The target is an Hpt domain-containing protein from Ideonella.

Target sequence: MLDLSTVSSPVSDAQTDDSVLDPASLNQLRSLDPTGGDMFLRKVLETYIRSLDKQVDAANVAFGAGRHDDLSRAAHSLKSASASVGALKFSRLCERIEHAIRRQELGGIPSDMAEFAREAATVRAAASRLLGPASA

Starting binder: QSKKEEFYKLMPKFIMTEDEEEKKKLYEVAKELFEEVPDEMKSSALRNAFALLLSEFEEEINQ

Backbone model:
């Protein structure tokens, strides 16, 4: 009973958020907040989630329609936006999709898009958890 | 005072301003300063965050 806080910390040191969103990238964003709080970081995360939802939808529609130029544009946008919040694995996946389309190496795209769907959900959940119940 | 110092002070102000007319004025200044910011400040996370925020607002005013 003497060490409950350390053990019961919500596995924050091993939390999936830390492995999904790069802490150094998030700390750079925190360093610009003039209040020393998290308002700037929260605005970036809110903006990112809106861009993520929009561009993931666009990517899925483009993939289903076979519109590879549109898929490449969505992947390009997601690559940059994801880097802004430290979603580096997702950013590299989006870069891989963009480059495969540019090289016309389309055979791996269905598998990449399955991974894309899983990682997009993971990133969105991590960003949402960082925002927390701010509305509450 | 350097352009980077002006940019560091301006971007949080731009982000936190809610008045649309004032935010549009800050956007135009921020966009110009972003082009002049030294490469050291344009590290991957910050550069991409600022580009994302500026691009999102540009879409809002151009709809």
């Amino acid at each position: 009973m003497l060490d409950l806080s350390t053990v019961s910390s919500p596995v924050s040191d091993a939390q999936t958020d830390d492995s999904v969103l790069d802490p150094a990238s998030l700390n750079q964003l925190r360093s610009l907040d003039p209040t020393g709080g998290d308002m700037f970081l929260r605005k970036v995360l809110e903006t990112y989630i809106r861009s993520l939802d929009k561009q993931v939808d666009a990517a899925n529609v483009a993939f289903g329609a076979g519109r590879h130029d549109d898929l490449s544009r969505a992947a390009h946008s997601l690559k940059s936006a994801s880097a802004s919040v430290g979603a580096l694995k997702f950013s590299r996946l989006c870069e891989r999709i963009e480059h495969a389309i540019r090289r016309q190496e389309l055979g791996g795209i269905p598998s990449d898009m399955a991974e894309f769907a899983r990682e997009a959900a993971t990133v969105r959940a991590a960003a949402s958890r960082l925002l927390g119940p701010a509305s509450a | 005072q350097s352009k980077k110092e002006e940019f560091y002070k301006l971007m949080p102000k731009f982000i936190m301003t809610e008045d649309e007319e004032e935010k549009k004025k800050l956007y135009e200044v921020a966009k110009e300063l972003f082009e002049e910011v030294p490469d050291e400040m344009k590290s991957s996370a910050l550069r991409n965050a600022f580009a994302l925020l500026l691009s999102e607002f540009e879409e809002e005013i151009n709809q």

All structures and binding effects here are computed predictions, not experimental measurements.

The first mutant is M16K/L53A, and the starting design is predicted to remain by far the better binder. The binder's M16, in helix 1, lies against target M39, and its L53, in helix 3, covers target F40, V44 and T47. The mutant cannot be placed reliably on the target. Adding a charge at one greasy contact while trimming another probably costs too much burial.

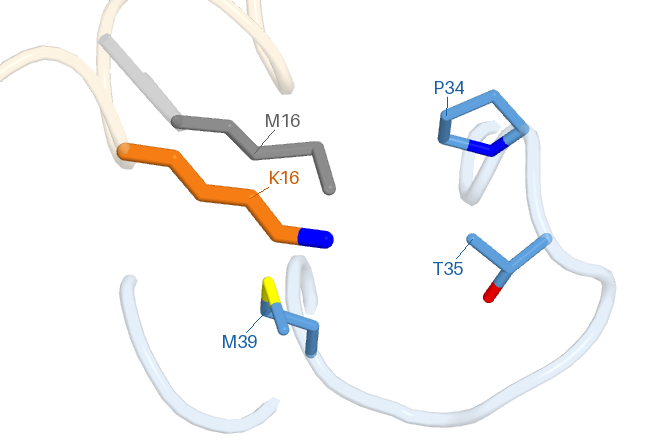
M16K, overlaid on the earlier design's pose near target P34, T35 and M39, with the old side chain gray, the new one orange and the target blue. These views use one predicted model apiece and draw its polar contacts as dashes; the description keeps to bonds found in a majority of the models.

After L52M, predicted affinity is about the same. Methionine keeps leucine's contacts with target T47 and Y48 but loses A81, so a flexible hydrophobic substitute seems tolerable. Leucine stays.

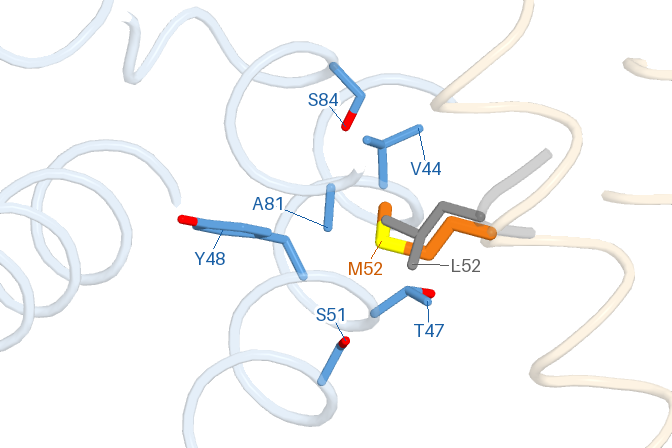
L52M beside target T47, Y48 and A81.

For M16V/L46M/N48T/A49H, the computed verdict is unfavorable. The original residues touch, in order, target M39, Q28/L29/L32, A83/S84 and V44. A bulky, polar histidine may fit poorly against V44, but with four changes and no dependable bound structure, the cause is open.

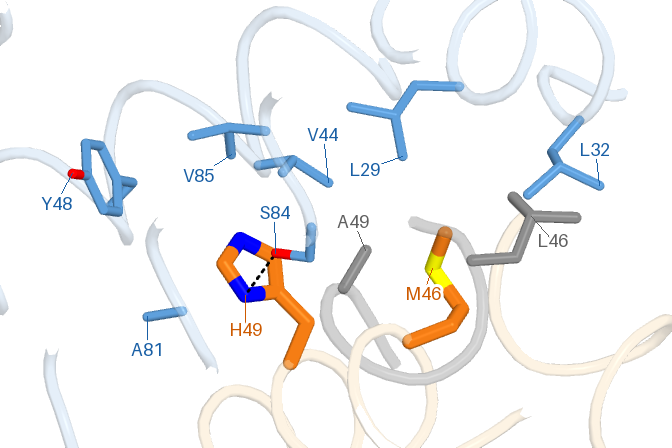
A49H and L46M near target L29, L32 and V44.

Against the starting design, I15L roughly ties on predicted affinity. Leucine holds target F40 but lets go of K43, and binder L52 slips off target A81. The swap brings no evident gain and is dropped.

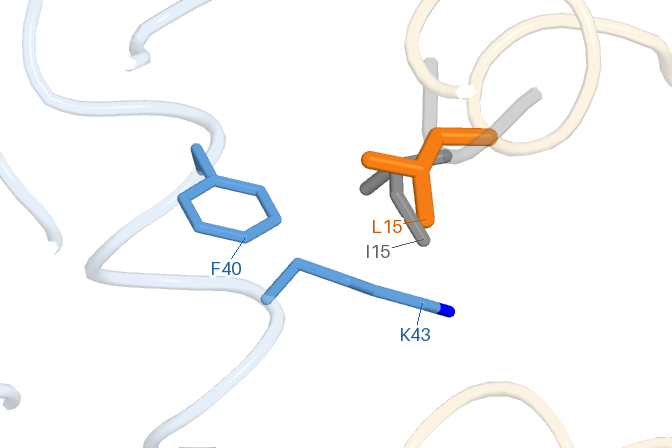
I15L beside target F40 and K43.

E56D shifts predicted binding favorably, giving a new best design so far. Both acids touch target T47, but the shorter aspartate also forms a salt bridge with R50. Its carboxylate is presumably better positioned, which seems to outweigh the loss of binder Y8's contact with target L32.

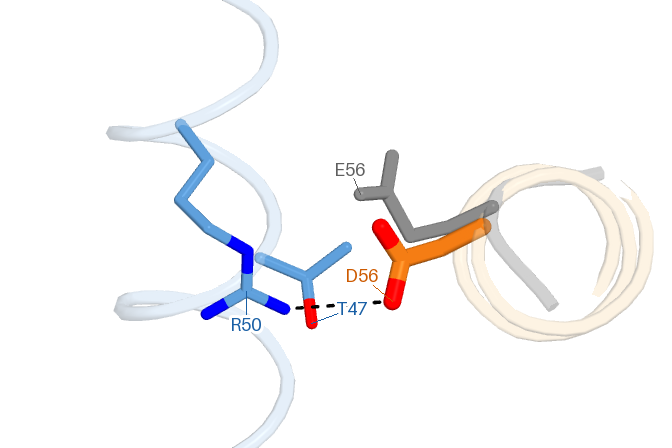
E56D with target T47 and R50.

With I15L/S44A, modelled binding weakens. Binder position 15 still touches target F40 and K43, and position 44 has no lasting contact either way. Binder Y8 regains target L32, while binder L46 loses target L29. These small shifts do not clearly explain the decline.

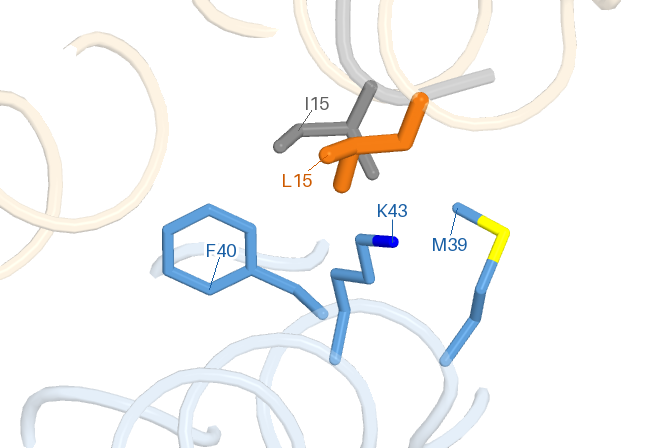
I15L near target M39, F40 and K43.

If R47N/L52I/D56E goes in, the best design so far is expected to remain much the stronger binder. Binder R47 has no steady partner, but the other changes undo the aspartate that pairs with target R50 and put a beta-branched residue where leucine meets target T47, Y48 and A81. Either could hurt, and no trustworthy complex emerges to tell them apart.

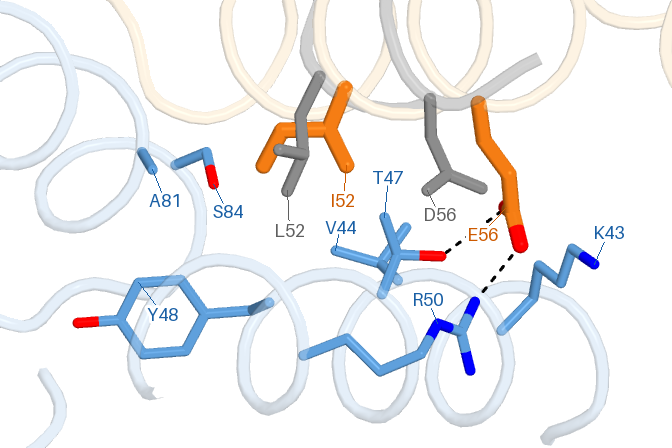
L52I and D56E near target T47, Y48, R50 and A81.

After L52N/L53D, predicted affinity is lower, and the binding mode is uncertain. These leucines together cover target F40, K43, V44, T47, Y48 and A81. Burying an amide and an acid on this largely nonpolar surface would strip away their water with little in return.

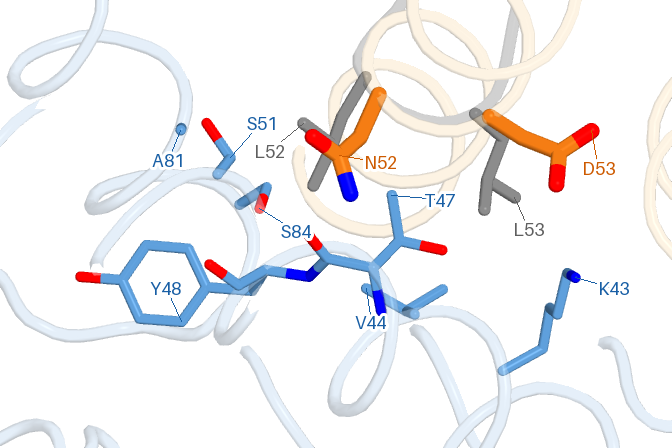
L52N and L53D, overlaid on the earlier design's pose near target V44, T47 and Y48.

For P12Y, the computed verdict is favorable, and the change is kept. Proline touches only P34 in the target's loop, whereas tyrosine also reaches D33. The backbone of binder A45 gains a hydrogen bond to target Q28 as well. Broader coverage of the loop is a plausible cause, and removing a proline may also relax helix 1.

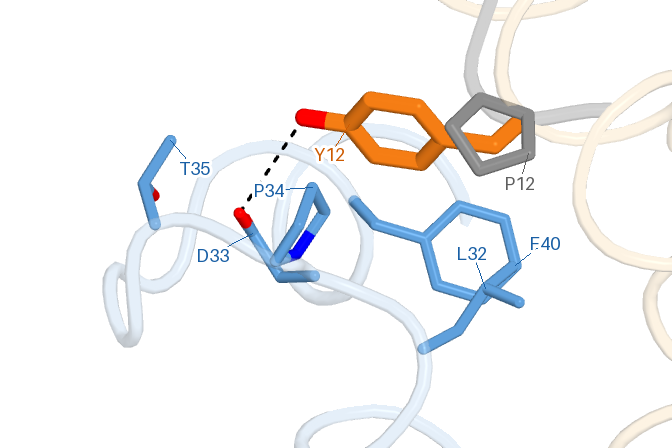
P12Y against target D33 and P34.

Against the best design so far, Y12W/S44T/A49S/L53V loses heavily on predicted affinity. Tryptophan adds target F40 to the loop contacts, but V53 reaches only target T47, giving up F40. S49 sets a hydroxyl against nonpolar target V44, and T44 merely grazes target A83. Binder A45 also loses its hydrogen bond, and binder N48 leaves target A83. Poorer packing along helix 3 may be responsible, so tryptophan itself cannot be judged.

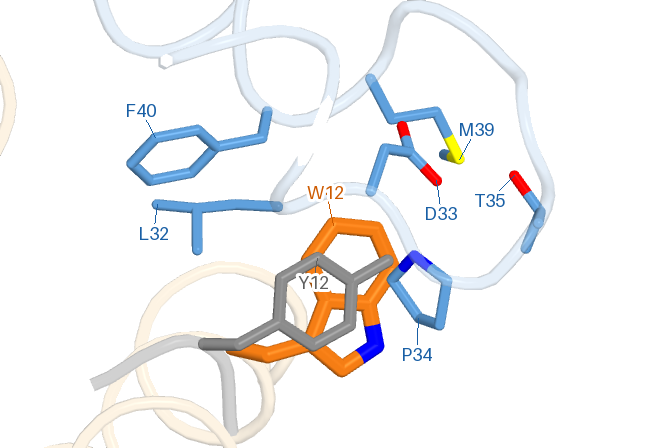
Y12W near target D33, P34 and F40.

Y12R/I15K/L52M/E59R shifts predicted binding sharply for the worse, leaving no reliable docked structure. L52M was tolerated alone, so suspicion falls on the new positive charges. R12 replaces the ring on the target's loop, K15 replaces a hydrophobic contact with target F40 and K43, and R59 puts a like charge where glutamate paired with target K54.

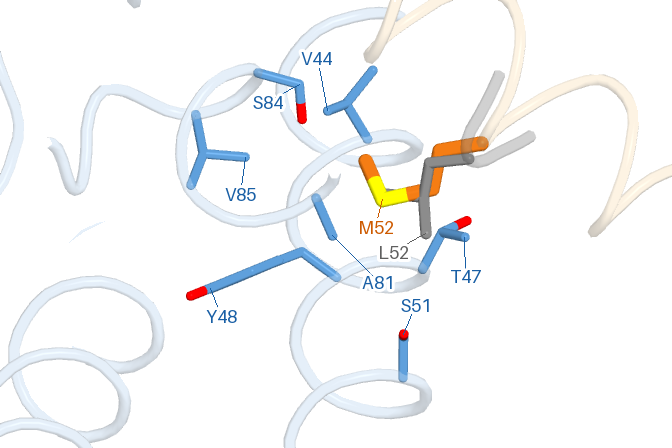
L52M near target T47, Y48 and A81.

With M11I, modelled binding strength falls steeply. Methionine has no steady target contact, while isoleucine reaches target F40, and binder A45 loses its hydrogen bond to target Q28. The contacts hardly explain so large a drop, but an added hydrophobic contact is evidently no guarantee.

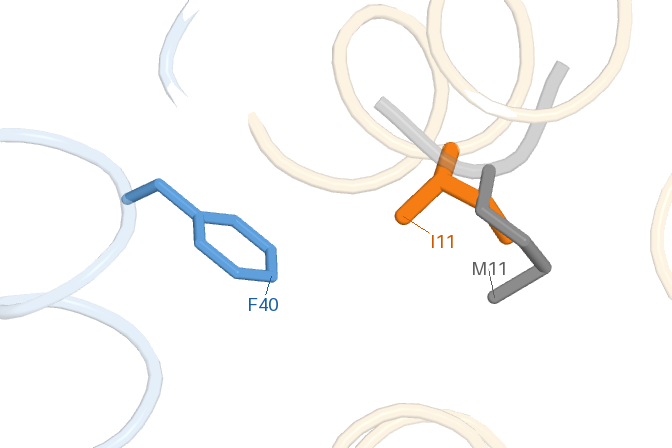
M11I beside target F40.

If I15L/M16F/S44R is made, the best design so far is predicted to stay ahead. L15 and F16 keep their predecessors' partners, target F40/K43 and M39, while R44 loses serine's faint touch on target Q28. Binder S43 gains a hydrogen bond to Q28, but binder A45 loses its own, along with its packing against target S25 and Q28. That loosening at the start of helix 3 may be the cost.

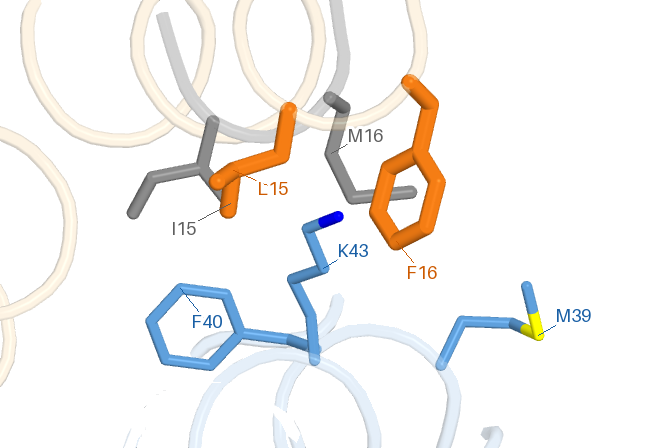
I15L and M16F near target M39, F40 and K43.

After I15V/E60Q, predicted affinity is higher, and both changes carry forward. Valine retains target F40 and K43, and binder Y12 now reaches F40 too, perhaps because the smaller neighbor lets it settle closer. Position 60 has no steady contact before or after, though removing its charge could still contribute.

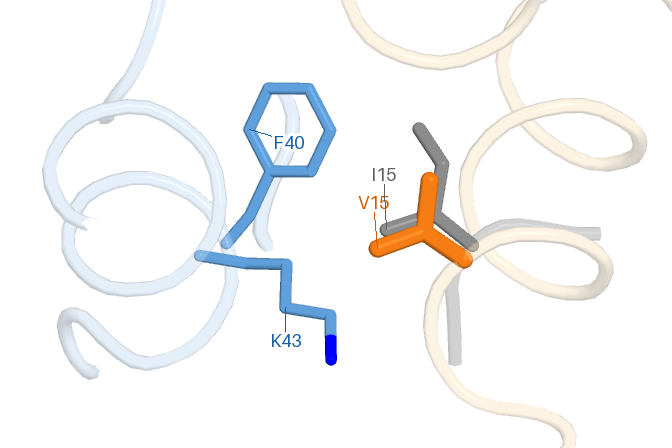
I15V beside target F40 and K43.

For L52T/D56R, the computed verdict is strongly unfavorable, and the binder finds no convincing placement. Threonine offers less hydrophobic surface to target T47 and Y48, and arginine replaces the salt-bridge partner of target R50 with a charge likely to repel it.

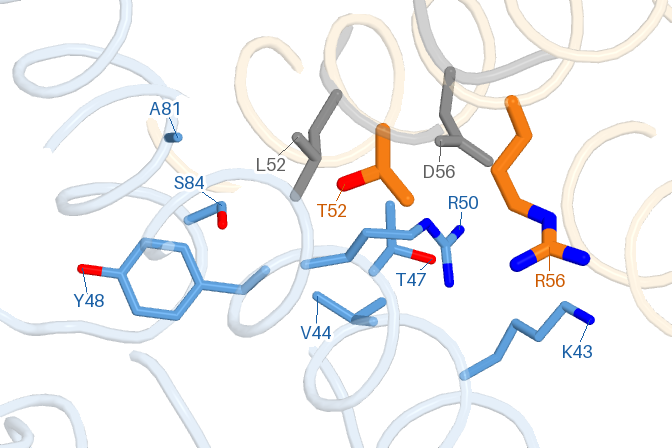
L52T and D56R, overlaid on the earlier design's pose near target T47, Y48 and R50.

Against the best design so far, M11I/D39E/A49L wins on predicted affinity and takes its place. L49 spans target L29 and V44, where alanine reached only V44. I11 again meets target F40, and binder loop position 39 stays out of steady contact. Binder E18 gains a salt bridge to target K43, and binder E59 rests more closely on target K54. Meanwhile, binder Y12 loses target L32, and binder A45 loses target S25 and the Q28 hydrogen bond. M11I did badly alone in an earlier background, so L49 filling spare room is an attractive explanation, though it is never isolated.

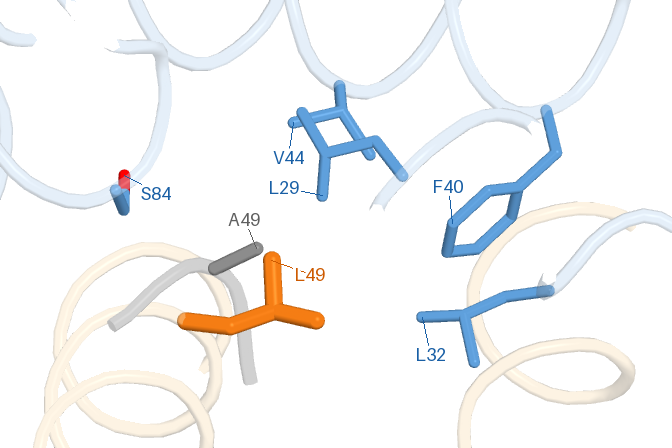
A49L between target L29 and V44.

K4V/A45F/N48D/E59Y shifts predicted binding favorably, and all four changes are kept. Where alanine only brushed target Q28, F45 lies across Q28, L29 and L32. D48 preserves asparagine's hydrogen bond to target S80 and its contacts with S80 and S84. Y59 stays against target K54 without the salt bridge, and binder position 4 has no steady contact. The new aromatic packing at 45 is the likeliest contributor, but the credit cannot be divided.

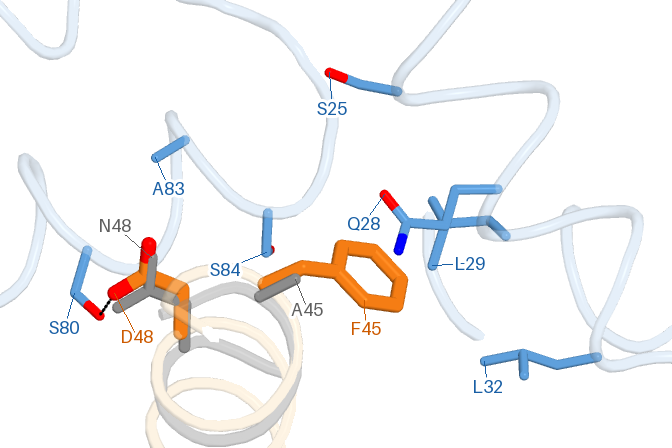
N48D and A45F near target Q28, L29, L32, S80 and S84.

With S55T, modelled binding strength holds about level. Serine skims target K54, Q55 and S77, and threonine only the last two, while binder D48 picks up target A83. An extra methyl at this edge seems to matter little, so serine stays.

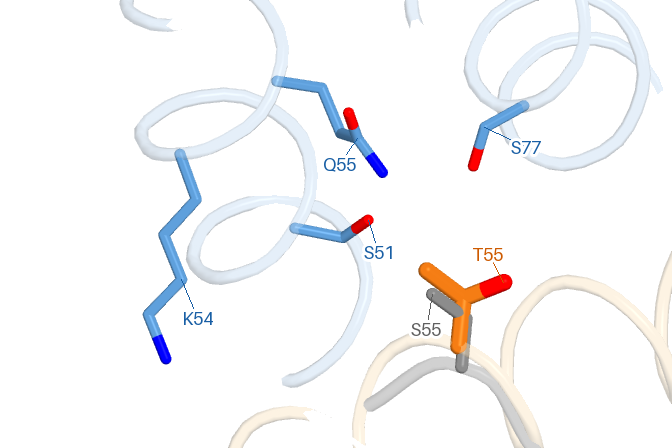
S55T near target K54, Q55 and S77.

The best design overall carries K4V/M11I/P12Y/I15V/D39E/A45F/N48D/A49L/E56D/E59Y/E60Q. It is predicted to bind far better than the start, with a confidently modelled interface.

Final binder: QSKVEEFYKLIYKFVMTEDEEEKKKLYEVAKELFEEVPEEMKSSFLRDLFALLLSDFEYQINQ

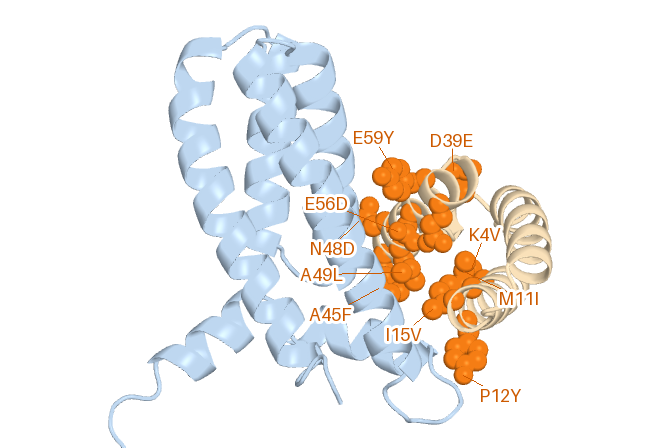
The final complex, with the target pale blue, the binder pale orange and side chains that differ from the start as orange spheres.

For this target, the predictions favor broad hydrophobic coverage from two binder helices. In helix 1, that means tyrosine at 12 over the target's D33/P34 loop, with I11, a compact V15 and M16 gathered around target F40, and Y8 on target L32. I11 is favored only in combination with other changes. In helix 3, it means an aromatic at 45 against target Q28, L29 and L32, leucine at 49 between target L29 and V44, and leucine or methionine at 52 against target T47 and Y48.

Around that core, the predictions favor a short acid at binder 56 for target R50. The best design also has binder E18 pairing with target K43, D48 hydrogen-bonding to target S80, and Y59 resting on target K54. Avoid shrinking the binder's leucines at 52 and 53 or making them polar, and avoid positive charge at binder 12, 15, 16, 56 and 59, bearing in mind that these warnings all come from mutants with several changes.